Refining a helical minibinder against MraZ

The target is MraZ, a transcriptional regulator from Clostridium acetobutylicum.

Target sequence: MFIGEYNHALDTKNRIIIPSKFREELGDNFILTKGLDGCLYVYPLGEWKVLEEKLKKLPLTNHNARAFVRFFFSGANEVSLDKQGRVLVPQNLIEYASINKEIISIGVSTRIEIWSKEKWVEYNESSVDMNAIAEKMSELGI

Its site combines the N-terminal segment, neighboring strands bearing both nonpolar and charged side chains, and flanking helices and loops. An 81-residue minibinder lays two helices across this surface.

Starting binder: GNEEEEEEAEELLEEAEDLMAIMEFLAEMYMEDLRRLYEYLRRESANEEEGRRYFMRIFRRAIRTLERWYEAIMETLARAQ

All structures and binding effects described here are computed, not measured. Each trial mutates the working design, the best so far, and is compared with it. Mutations are always in the binder, and the contact partners named always belong to MraZ.

Trial 1, E67Q/E71D, changes two helix 2 glutamates that form salt bridges with the target's Lys136. The ranking is about the same, so the working design stays. Gln67 rests on Ile133 and Asp71 has no steady partner, suggesting that these bridges contribute little.

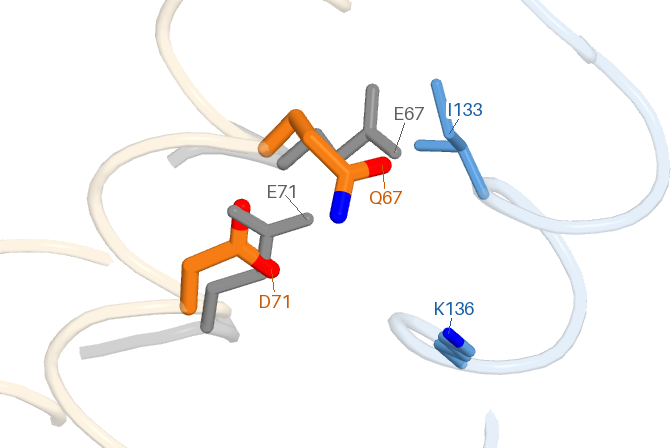
E67Q/E71D beside Ile133 and Lys136, with old side chains gray, new ones orange and target residues blue. Only one of the repeated predictions is pictured each time, with dashes for its possible hydrogen bonds; some don't hold up in repeat predictions, and the text doesn't count them.

Trial 2 makes E24K/R64K. Glu24 in helix 1 has no steady partner, while Arg64 in helix 2 packs against and hydrogen-bonds to Tyr123 and Ser126. The pair is predicted to stabilize the complex and is kept. Lys64 preserves arginine's contacts, Lys24 grazes Ile142, and binder Met23 and Leu66 reach Ile142 and Met137, respectively. This added nonpolar packing may explain the gain, though neither mutation can be credited alone.

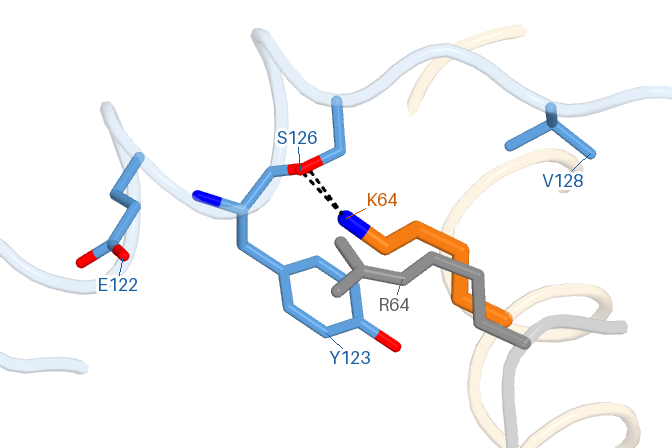
R64K with the target's Glu122, Tyr123, Ser126 and Val128.

Trial 3 is D18M/F59V. Asp18 in helix 1 hydrogen-bonds to the loop backbone at Thr61 and Asn62, and Phe59 in helix 2 touches Met130. The variant ranks worse. Met18 still lies against the loop but loses the hydrogen bonds, and Val59 falls short of Met130. Either loss could matter.

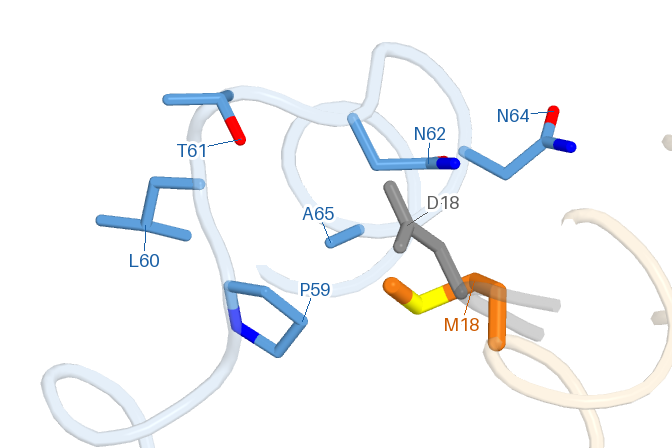
D18M beside the target's Pro59, Thr61, Asn62 and Ala65.

Trial 4, Y54R/I63A, alters helix 2. Tyr54 covers Ile3 and hydrogen-bonds to the backbone of Gly4 and Gly107, while Ile63 meets Val128, Met130 and Ile133. The mutations are predicted to destabilize the complex. Arg54 only brushes Ile3, and Ala63 loses Val128. Arginine probably cannot replace a rigid ring that both packs and positions a hydroxyl, although the smaller alanine may also contribute.

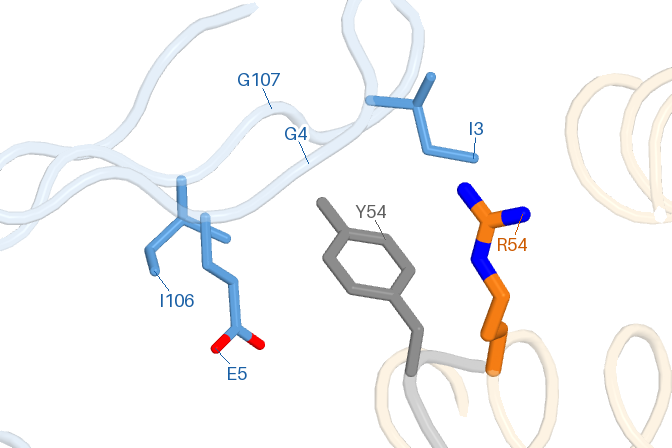
Y54R among the target's Ile3, Gly4, Glu5, Ile106 and Gly107.

In trial 5, D18Q/R68Q replaces the loop-binding Asp18 and the helix 2 arginine that pairs with Asp37. This design ranks worse. Gln18 merely touches Asn62, and neutral Gln68 cannot form the salt bridge. As in trial 3, the backbone hydrogen bonds vanish, suggesting that a short carboxylate suits this loop.

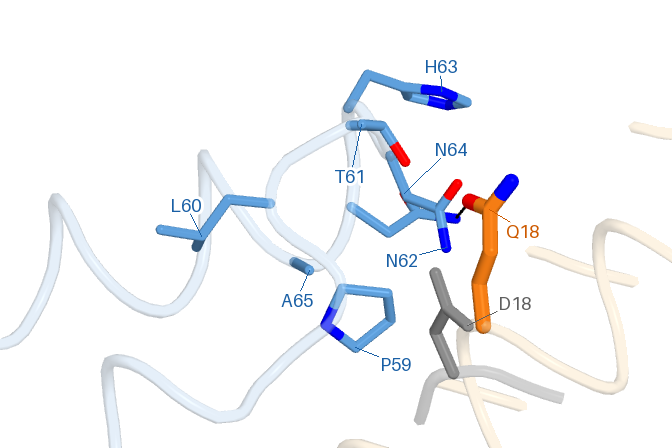
D18Q along the target segment from Pro59 to Ala65.

Trial 6 makes F25V/E67K. Phe25 in helix 1 lies against Leu51, Lys54, Leu55 and Leu58, and Glu67 pairs with Lys136. The pair is predicted to destabilize the complex. Val25 reaches only Leu58, and Lys67 loses the bridge. Since trial 1 tolerates that loss, reduced hydrophobic packing is the likelier cause, though a positive charge near Lys136 could add to it.

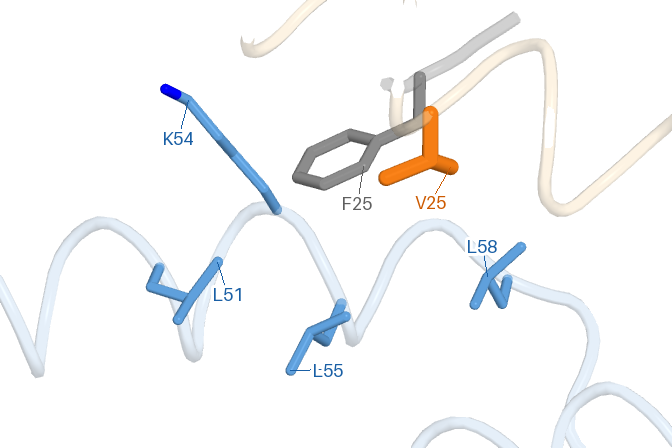
F25V facing the target's Leu51, Lys54, Leu55 and Leu58.

Trial 7 is E11K/F59I. Glu11, early in helix 1, hydrogen-bonds to Asn62 and His63, and Phe59 contacts Met130. The result ranks worse. Neither new residue holds a steady contact, so the cost may lie at the loop, at Met130 or at both.

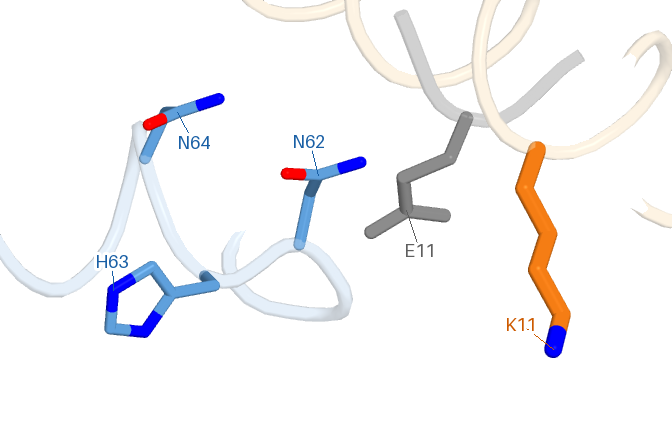
E11K near the target's Asn62, His63 and Asn64.

Trial 8, D33W/R68K, changes the salt-bridging residues Asp33, which faces Arg111 from helix 1, and Arg68, which faces Asp37. Together they are predicted to destabilize the complex. Trp33 packs against Thr110 and Arg111 and gains hydrogen bonds, while Lys68 only skims Asp37 and Tyr123. The new contacts apparently fail to repay the lost charge pairs and nearby packing.

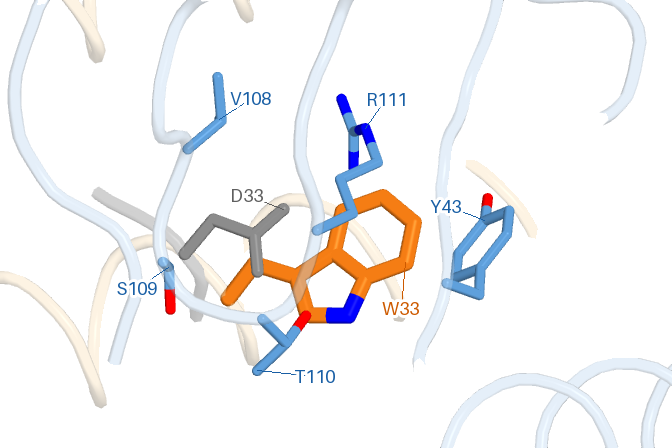
D33W with the target's Tyr43, Ser109, Thr110 and Arg111.

Trial 9 introduces E14Q/W69L. Glu14 in helix 1 lightly touches Thr61 and Asn62, and Trp69 in helix 2 rests on Phe68. The ranking hardly moves, and neither mutation is kept. Gln14 gains a hydrogen bond to Thr61 while Leu69 nearly loses Phe68, so the effects may cancel or both be small.

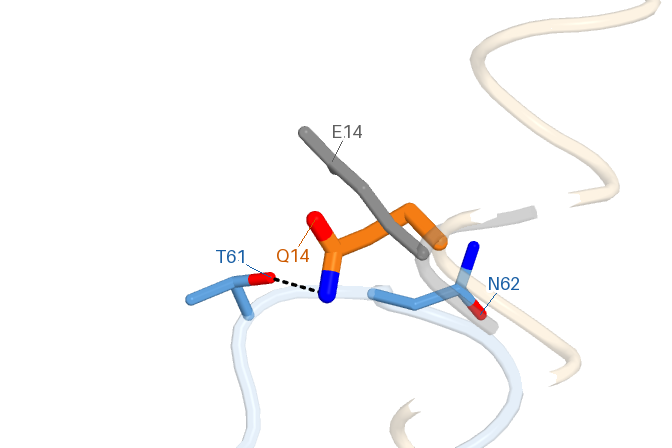
E14Q beside the target's Thr61 and Asn62.

Trial 10 makes L37I/I63F. Leu37 in helix 1 touches Ile3, and Ile63 sits against Val128, Met130 and Ile133. The variant ranks far better and becomes the working design. Ile37 reaches Val108 as well as Ile3, and binder Asp33, Tyr54 and Arg57 gain packing, while Phe63 has no steady partner in this model. A beta-branched side chain may fit the nonpolar patch better, but the two mutations are not tested separately.

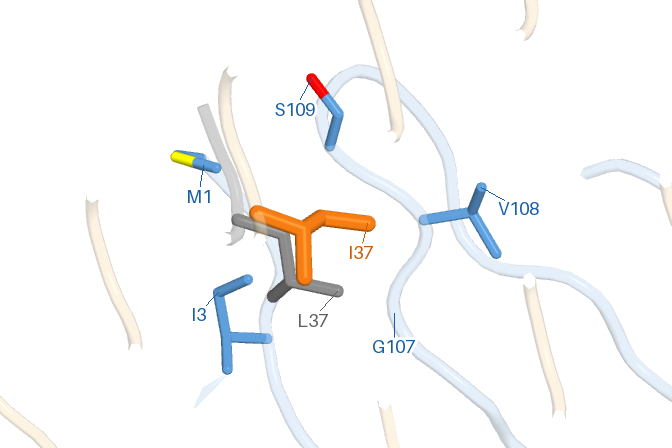
L37I among the target's Met1, Ile3, Gly107, Val108 and Ser109.

Trial 11, I37N/L41E, replaces Ile37, which touches Ile3 and Val108, and Leu41, a turn away and now without a steady partner. The design ranks far worse. The binder can no longer be placed reliably, so new contacts cannot be read. Polar groups are costly to strip of water, which plausibly disfavors them beside this nonpolar patch.

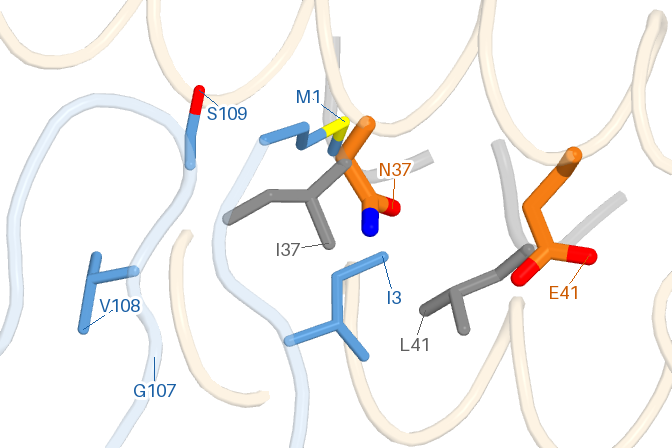
I37N/L41E with the target's Met1, Ile3 and Val108.

Trial 12 is Y38K/R60Y. Tyr38 in helix 1 has no lasting target contact, and Arg60 in helix 2 leans on Val128. The change is predicted to destabilize the complex. Yet Tyr60 meets Tyr123, Met130 and Ile133 and hydrogen-bonds to Ser126, while Lys38 grazes Ile142. The contacts do not explain this result.

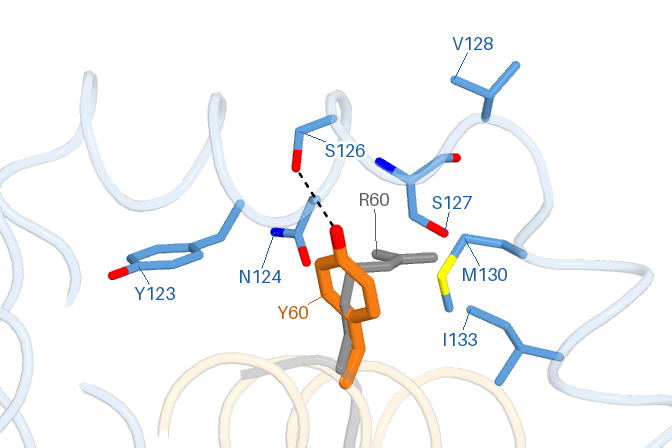
R60Y near the target's Tyr123, Ser126, Val128, Met130 and Ile133.

In trial 13, F55M/K64Y changes Phe55, which has no steady partner, and Lys64, now against Tyr123 and Val128. This helix 2 variant ranks worse. Met55 remains unengaged, Tyr64 keeps only Tyr123, and binder Phe25 loses Leu51. A flexible, positive side chain may suit position 64 better than a ring.

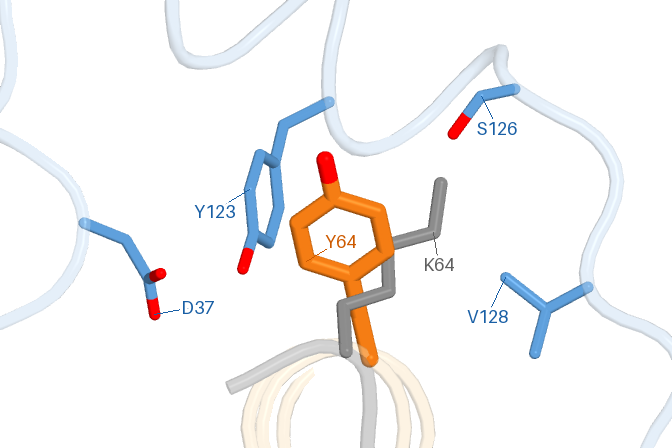
K64Y with the target's Asp37, Tyr123, Ser126 and Val128.

Trial 14 makes F59K/R68K. Phe59 by now has no steady contact, and Arg68 pairs with Asp37 and hydrogen-bonds to Tyr123. The mutations are predicted to stabilize the complex and join the working design. Lys59 reaches Met130, perhaps because it is longer than the valine and isoleucine tried earlier, and binder Arg61 gains a hydrogen bond to the Leu36 backbone. Lys68 holds the Asp37 bridge that it loses in trial 8, so its behavior seems to depend on context.

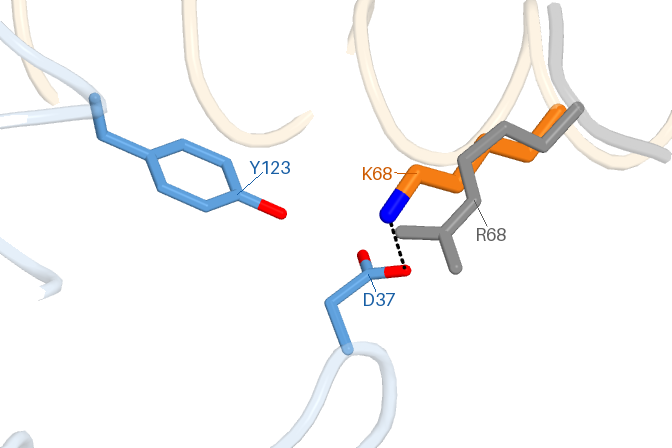
R68K beside the target's Asp37 and Tyr123.

Trial 15, I37E/K68R, changes Ile37, nestled against Met1, Ile3 and Val108, and Lys68, paired with Asp37. It is predicted to destabilize the complex greatly. Glu37 hydrogen-bonds to the Ser109 backbone but loses Ile3. Arg68 keeps the bridge and appears in earlier working designs, so a charge in the nonpolar patch is probably the main cost.

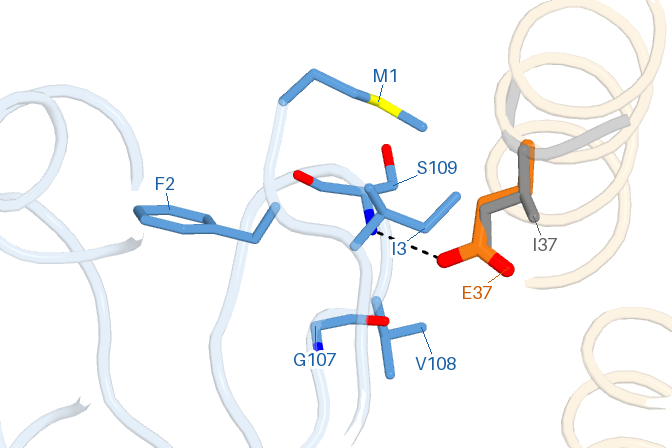
I37E among the target's Met1, Ile3, Val108 and Ser109.

Trial 16 is E15Y/K59R. Glu15 in helix 1 touches Asn62, and Lys59 touches Met130. The ranking is essentially unchanged, and the working design stands. Tyr15 spreads onto Asn64 and Ala65, apparently to little net benefit, and Arg59 retains Met130, as another long side chain might.

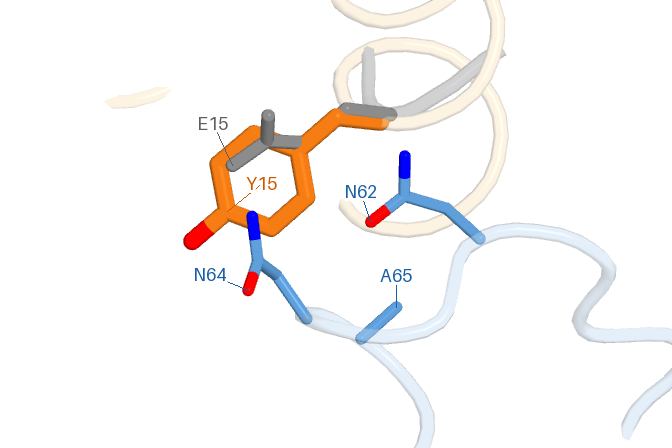
E15Y near the target's Asn62, Asn64 and Ala65.

Trial 17 introduces R60K/W69Y. Arg60 lies on Val128 and Met130, and Trp69 on Phe68. The variant ranks about level and is not adopted. Both replacements preserve that packing, which may explain the tie. Lys60 adds hydrogen bonds to the Asn124 and Ser126 backbone, while binder Arg61 loses its bond to Leu36.

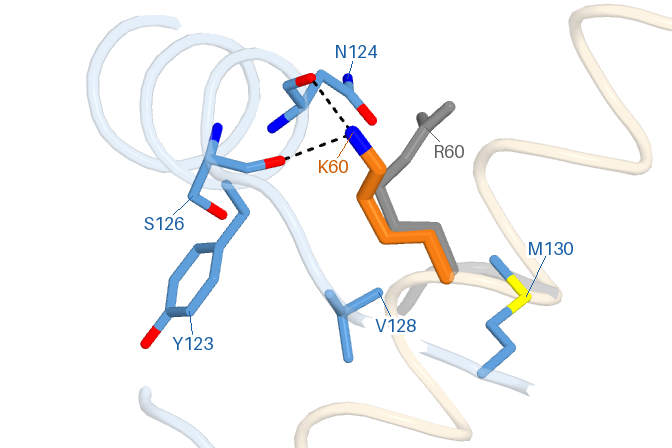
R60K with the target's Asn124, Ser126, Val128 and Met130.

The best design comes from trial 14 and carries E24K/L37I/F59K/I63F/R64K/R68K. It ranks far better than the start and has a confidently predicted interface, in which Phe63 now touches Met130 and Ile133.

Final binder: GNEEEEEEAEELLEEAEDLMAIMKFLAEMYMEDLRRIYEYLRRESANEEEGRRYFMRIKRRAFKTLEKWYEAIMETLARAQ

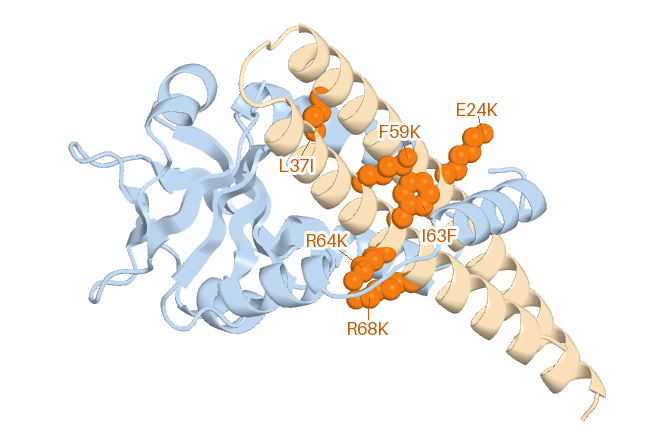
The final complex, with MraZ pale blue, the binder pale orange and side chains that differ from the start as orange spheres.

The predictions favor a binder that covers MraZ's nonpolar patches: isoleucine at position 37 against Met1, Ile3 and Val108, phenylalanine at 25 against the target's leucines, and tyrosine at 54 to pack on Ile3 and bond to nearby backbone. Around these, they favor binder Asp18 and Glu11 at the Asn62 loop, Asp33 opposite Arg111, and a positive residue at 68 opposite Asp37. Long, positive side chains suit positions 59, 60 and 64. Binder Arg57 and Arg61 also pair with target acids, though neither is varied.

Because mutations come in pairs, these preferences remain inferences. The clearest thing to avoid is a polar or charged residue at position 37, present in both of the steepest declines. The predictions also argue against shrinking Phe25, replacing Asp18 or Tyr54, and installing aromatics at 33, 60 or 64, even where they add contacts.